Mutating a nanobody against a ketosteroid isomerase-like protein

An arginine near the N terminus marks the site on our target, a ketosteroid isomerase-like protein from Actinomycetes. It sits just ahead of a helix that presents alanines and glutamates to the binder, a nanobody of 120 residues. All the structures and binding effects described here come from computation, and none has been measured.

Target sequence: MKDARTAAEVFASHGEALGAEDLDALTANFADDAVIITPAGVKRGKEGARENFVQLFTDLPQAQWDMKTTELAGDIVFLEWEATSSKNNATHGVDTFVIRDGLIQAQTVRYALTPNA

Starting nanobody: QVQLVESGGGMVQPGGSLRLSCAASGFDFRKSVMSWVRRAPGKGPEWVSTIIDKFNITDYADSVKGRFTISRDNAKNTLYLQMNSLKPEDTALYYCAKVDVYGGDRKEYWGQGTQVTVSS

In silico complex, binder last:
Amino acid sequence: MKDARTAAEVFASHGEALGAEDLDALTANFADDAVIITPAGVKRGKEGARENFVQLFTDLPQAQWDMKTTELAGDIVFLEWEATSSKNNATHGVDTFVIRDGLIQAQTVRYALTPNA
Amino acid sequence: QVQLVESGGGMVQPGGSLRLSCAASGFDFRKSVMSWVRRAPGKGPEWVSTIIDKFNITDYADSVKGRFTISRDNAKNTLYLQMNSLKPEDTALYYCAKVDVYGGDRKEYWGQGTQVTVSS
């Protein structure tokens, strides 16, 4: 039995928590010293992750997520995605995750928002 | 409740092949993270392989890469492990596992196991 979750297992947990909009479950997957990089800058740790997800759910409330491409290579997960919601749609979603020791150590994320008027 | 029943084990010579099956019930099989875990005599459990259908991900321990293939049939709620080029080191009790990974927690549900013995 493994001592910690694999990268694939953590990513599966992340996807489920994202669909549920469960901020506590989402942040539980991040390391205390995680690095989260977006076009707006760098945030850190569980609090940085929480801030980013609060903003994400503000922009994309109760989104329908379309996970286009998922690739796993060792510690690294690459994800392409789109989303639709009542407020905005997101296109060209791209994330990279570095996952070690059962936790997300780093994430980069970029996507484009278009108002759903 | 989660029920997992493994089958397909047996005795084979080195270099041989076996196909393990795991009949699953009591949960949404299609949505579940499924794994194979093995326990060699006198040793603790060793993760073998994981399949996550939602993201088209399969993952393998280094010791079995290229020799073992995990697969699933969602219509039959059945998990498989195709084991080729078997070695004496693969001798173990093989368990099918459902892994709950939500919220940073990890919980496993195991079947009873099926014995694989690789010996001349």

Numbering runs sequentially along each chain, with no antibody scheme applied. In the starting model, CDR3 lies against that arginine, R5, and the target surface from E9 to A25. CDR2 covers a largely nonpolar patch that includes target A8, F11, M67, T70 and L72, while the framework meets the target's N terminus. Each round is compared with the reference, the best design up to that point.

Round 1. Y to W at position 102, together with R to K at position 106, likely favors complex formation. Both are in CDR3. The tyrosine lies against target E16, A17, D22 and A25 and hydrogen bonds to D22; the tryptophan gives up that bond but keeps the packing and extends it to A20. The lysine preserves the salt bridge to target E9 and the contact with R5, and now packs against E9 as well. The broader ring may cover the alanines better, but we cannot divide the credit. The double mutant becomes the reference.

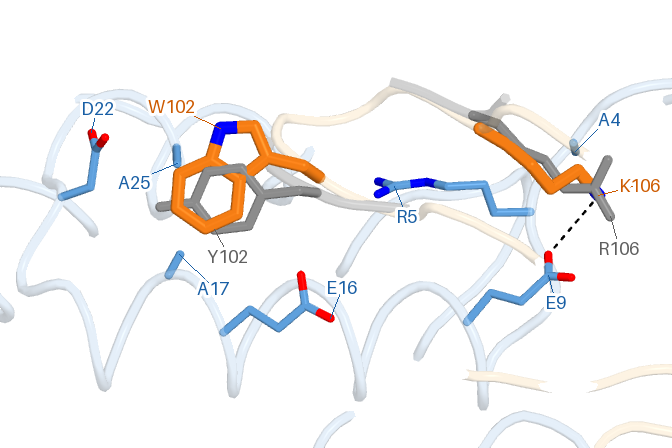
Y to W at position 102 and R to K at position 106 near target R5, E9, E16, A17, D22 and A25, with old side chains gray, new ones orange and target residues blue. Throughout, dashed lines are the polar contacts of just the one model drawn; the description keeps to bonds found in a majority of the models.

Round 2. With K to S at position 106, the binder is expected to bind less tightly. Serine still touches target R5, but it is short and neutral, and loses both the salt bridge and the packing with E9. That suggests a long, positive side chain is useful here, so K106 stays.

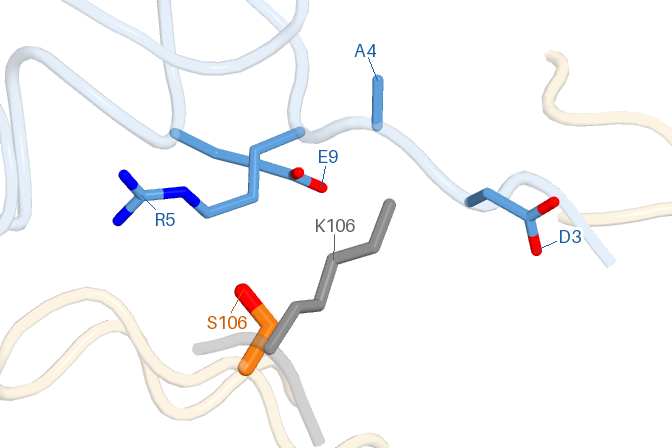
K to S at position 106, beside target R5 and E9.

Round 3. Against the reference, W to R at position 102 likely loses on binding. An arginine might seem suited to the acidic target residues E16 and D22, yet it only grazes E16 and abandons the surface the indole covers. A new backbone hydrogen bond from binder G104 to target R5 apparently does not compensate. This patch seems to prefer a broad ring to a complementary charge, and W102 is kept.

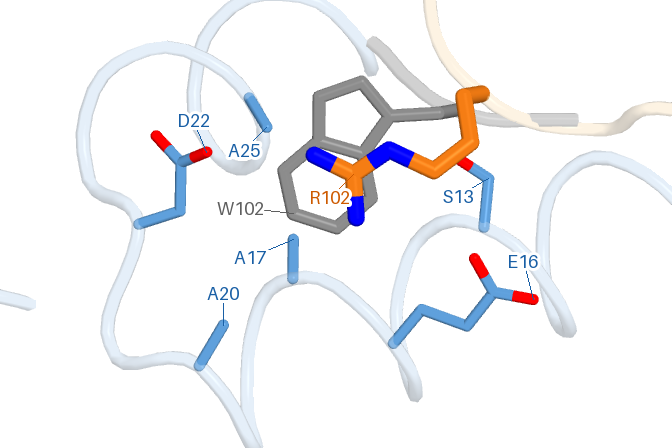
W to R at position 102, with target E16, A17, A20, D22 and A25.

Round 4. When V to A at position 101 is introduced into the reference, predicted binding is weakened. This CDR3 residue keeps its backbone hydrogen bonds to target R5 and S13, but its packing shifts from E9, A12 and S13 to R5 and E9. Binder I57 also loses touch with target L72. Valine's extra methyl groups probably fill space against the helix that alanine leaves empty, and the valine stays.

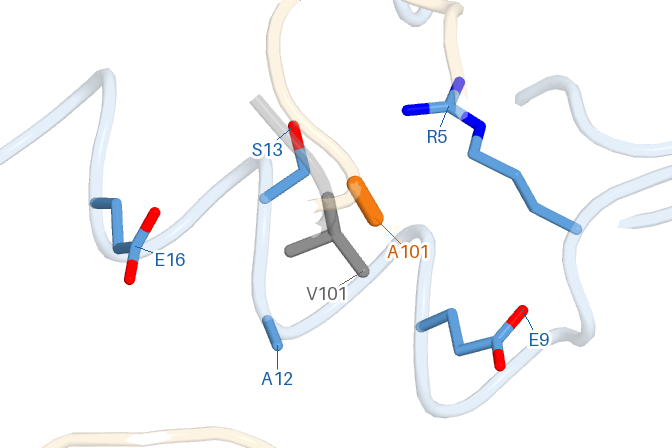
V to A at position 101, against target R5, E9, A12 and S13.

Round 5. For T to L at position 50, the short answer is likely no change in binding. This CDR2 threonine only brushes target E9, whereas leucine reaches A8 and rests against it. The added nonpolar contact brings no evident benefit, so the reference keeps T50.

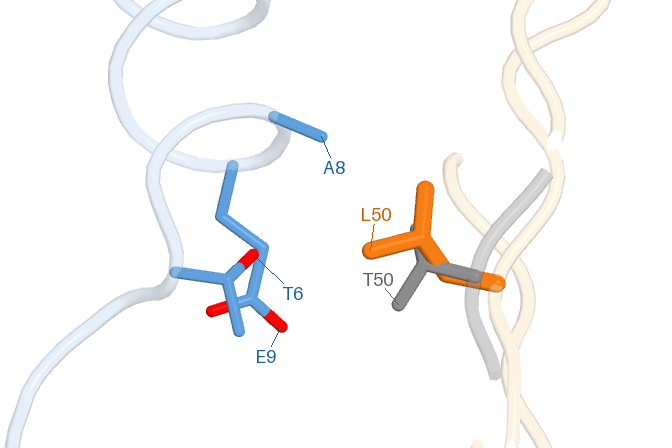
T to L at position 50, near target T6, A8 and E9.

Round 6. With S to H at position 35 and V to W at position 99, the complex is likely far looser than with the reference. The original residues, in CDR1 and CDR3 respectively, make only marginal contact with target E9. The mutant cannot be placed reliably on the target, so there are no new contacts to read. Two larger side chains may crowd the bases of the loops, though either alone could be responsible. Neither is kept.

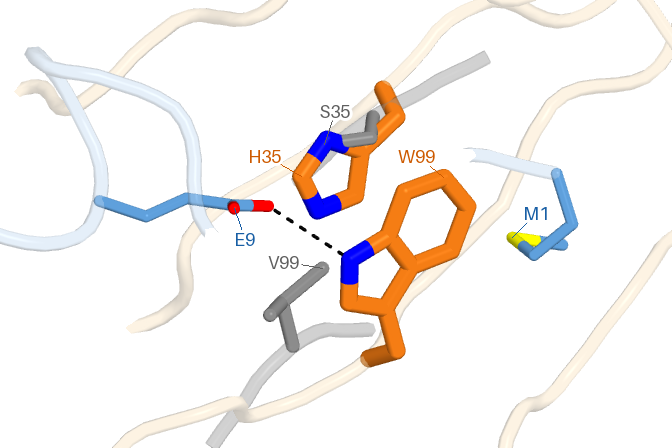
S to H at position 35 and V to W at position 99, with target M1 and E9.

Round 7. S to T at position 35, combined with G to E at position 103, likely disfavors complex formation strongly. In the reference, binder S35 skims target E9, and G103 in CDR3 lies at the edge of contact with target S13, A25 and A28. No dependable binding geometry emerges for the mutant. Replacing glycine with a long, charged residue is chemically the more drastic change, but this pair does not isolate it. Both mutations are dropped.

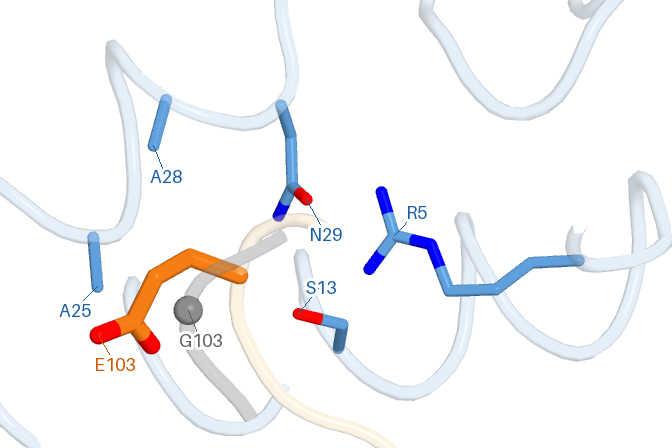
G to E at position 103, among target R5, S13, A25, A28 and N29.

Round 8. With G to W at position 104, we expect the nanobody to bind much less tightly. This CDR3 glycine sits lightly against target R5, S13, A28 and N29. For all its size, tryptophan makes only glancing contact with target A28 and L103, and binder I57 comes away from target L72. The ring appears to find no pocket to settle into, and the reference is unchanged.

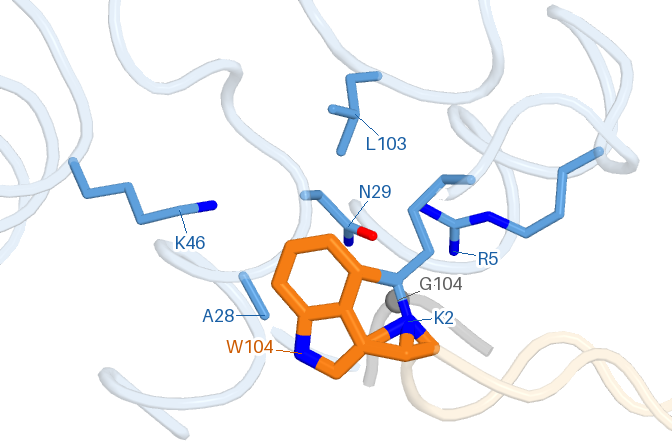
G to W at position 104, with target R5, A28, N29 and L103.

Round 9. Set against the reference, G to W at position 103 likely loses on binding by a wide margin. Tryptophan does pack against target A28, which the glycine hardly reaches. However, binder V101 loses its packing on target A12 and its backbone hydrogen bond to S13, and binder I57 loses target L72. Bulk here probably pushes the neighboring part of CDR3 off the helix, which would also fit round 7. G103 stays.

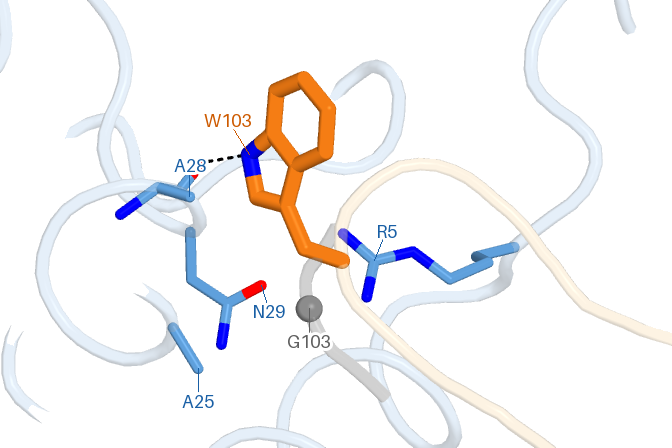
G to W at position 103, beside target R5, A25, A28 and N29.

Round 10. When V to W at position 33 and I to L at position 52 enter the reference, modelled binding is greatly weakened. Beforehand, V33 in CDR1 scarcely meets target A12, while I52 in CDR2 packs against A8 and A12. The mutant's placement is too uncertain for contacts to explain the loss. The tryptophan may not fit, or the differently branched leucine may sit poorly on the helix. Neither is carried forward.

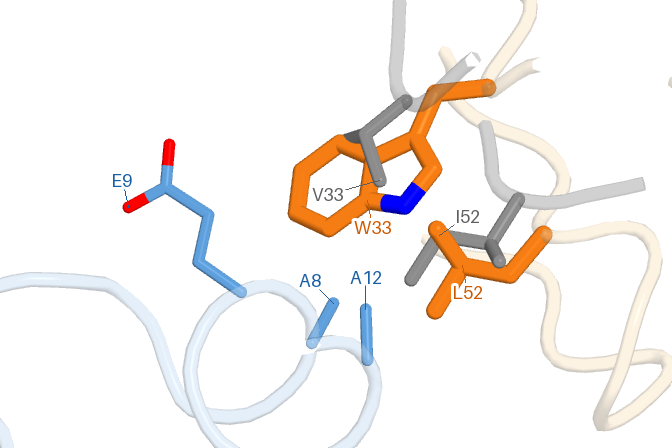
V to W at position 33 and I to L at position 52, facing target A8, E9 and A12.

Round 11. The verdict on G to D at position 104 is likely better binding. Aspartate turns the glycine's faint contact with target A28 into packing. The backbone interactions also rearrange: binder G103 gains a hydrogen bond to target R5, while binder V101 loses its bond to target S13. A short side chain may settle the loop where tryptophan cannot. Its negative charge could also suit the nearby R5, though the model shows no salt bridge. This design becomes the reference.

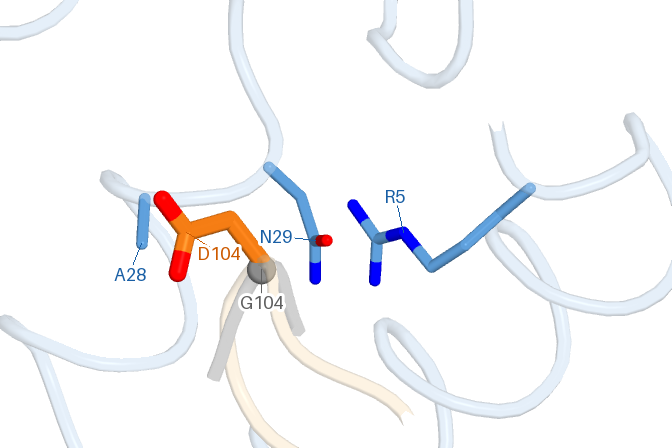
G to D at position 104, with target R5, A28 and N29.

Round 12. The complex bearing K to R at position 54 is likely no different in strength from the reference. The CDR2 lysine barely reaches target G15 and E16, whereas arginine forms a salt bridge with E16. An ion pair at the edge of an interface often gains little over leaving both partners in water, which may be the case here. K54 is retained.

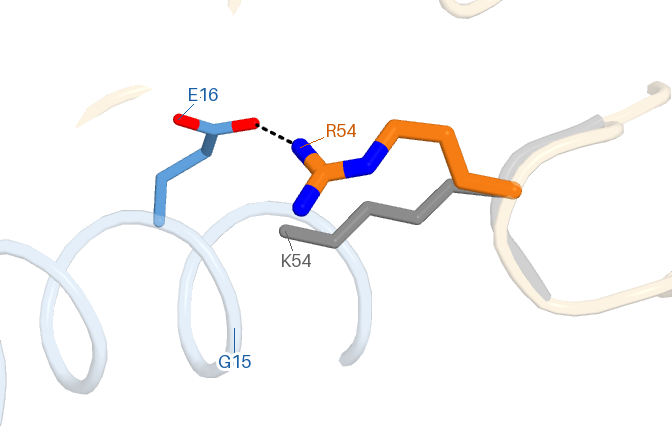
K to R at position 54, next to target G15 and E16.

Round 13. D to E at position 104 likely works heavily against complex formation. The charge is the same, but with an extra methylene the packing on target A28 gives way to slight contact with R5, A28 and N29. Along the loop, binder W102 loses target A20, and binder K106 no longer packs against target E9. Side-chain length and fit therefore seem to matter more than charge alone, and D104 stays.

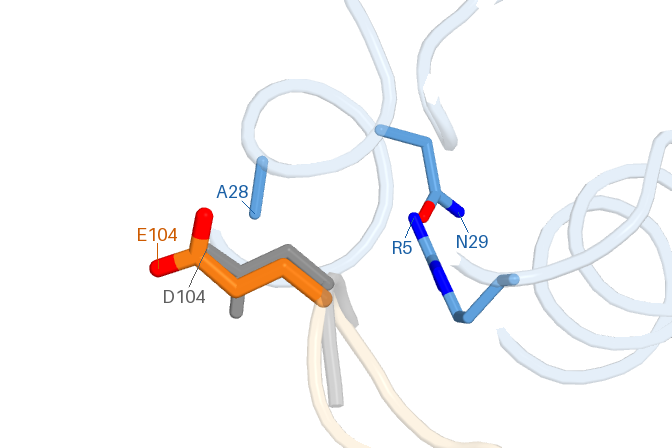
D to E at position 104, near target R5, A28 and N29.

Round 14. With D to T at position 59 and D to S at position 105, the binder is expected to hold the target far less tightly. In the reference, D59 in CDR2 rests against target L72, and D105 in CDR3 just brushes target R5. The mutant has no trustworthy docked structure, so we cannot tell whether lost packing, lost charge or altered loop shape is to blame. Both aspartates remain.

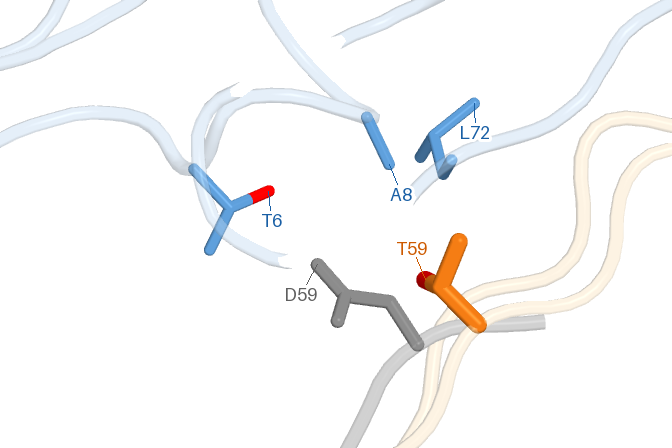
D to T at position 59, with target T6, A8 and L72.

Round 15. Compared with the reference, D to G at position 59 plus D to N at position 105 likely loses heavily on binding. The same aspartates, beside target L72 and R5, are replaced, and again the binder finds no convincing placement. Asparagine keeps roughly the shape of aspartate, while glycine removes the side chain entirely. The two rounds suggest that at least one aspartate matters, without showing which, and the reference stands.

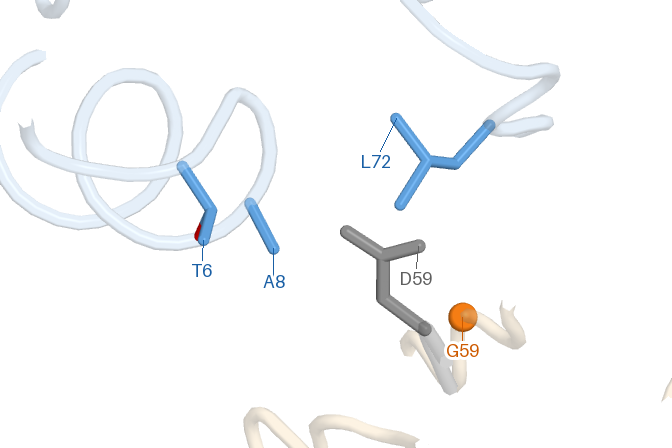
D to G at position 59, beside target T6, A8 and L72.

Round 16. Introducing F to Y at position 55 improves predicted binding. The CDR2 ring keeps its contacts with target F11, M67 and T70 and adds A12. Elsewhere, binder V101 recovers its backbone hydrogen bond to target S13 and framework P45 packs against target M1, while binder I57 gives up target F11 and L72. No hydrogen bond to the target appears for the new hydroxyl, so the gain may come from a small reseating of the interface. The mutation is kept.

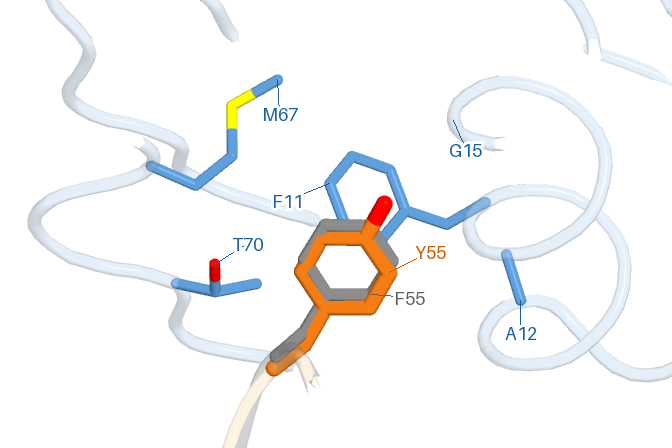
F to Y at position 55, against target F11, A12, G15, M67 and T70.

The best design overall is the one from round 16, carrying F to Y at position 55, Y to W at position 102, G to D at position 104 and R to K at position 106. It is predicted to bind far better than the starting nanobody, and its interface is modelled with confidence.

Final nanobody: QVQLVESGGGMVQPGGSLRLSCAASGFDFRKSVMSWVRRAPGKGPEWVSTIIDKYNITDYADSVKGRFTISRDNAKNTLYLQMNSLKPEDTALYYCAKVDVWGDDKKEYWGQGTQVTVSS

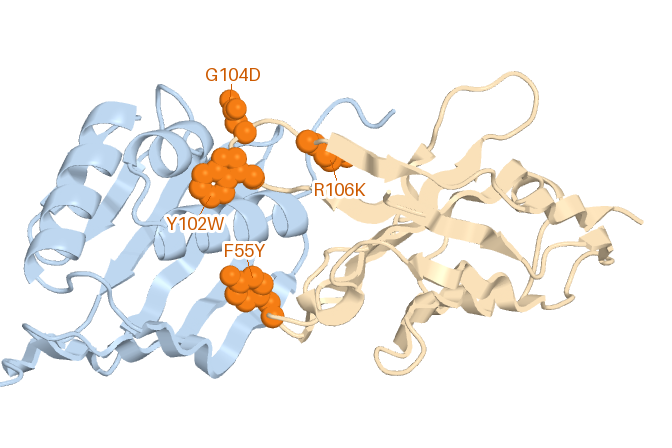
The whole final complex, with the target pale blue, the binder pale orange and the side chains that differ from the start as orange spheres.

For this target, the predictions favor an aromatic ring on each side of the helix bearing A12. Binder Y55 covers the patch around target F11, M67 and T70, with binder I52 and I57 packing alongside, and binder W102 covers the alanines around target E16 and D22. Between the rings, binder position 101 favors valine over alanine. Position 106 favors a long, positive side chain that pairs with target E9. Near target R5 and A28, the preferred loop is compact, with glycine at 103 offering backbone hydrogen bonds to target R5 and S13, and a short aspartate at 104.

The same predictions argue against bulk at binder positions 103 and 104, even glutamate in place of D104, and against trading the ring at 102 for arginine. With less certainty, because these mutations come in pairs, they discourage enlarging positions 33, 35 and 99 or removing both D59 and D105. An extra contact at 50 or 54 brings no expected gain, so the favored changes are those that fit closely while keeping CDR2 and CDR3 seated along the helix.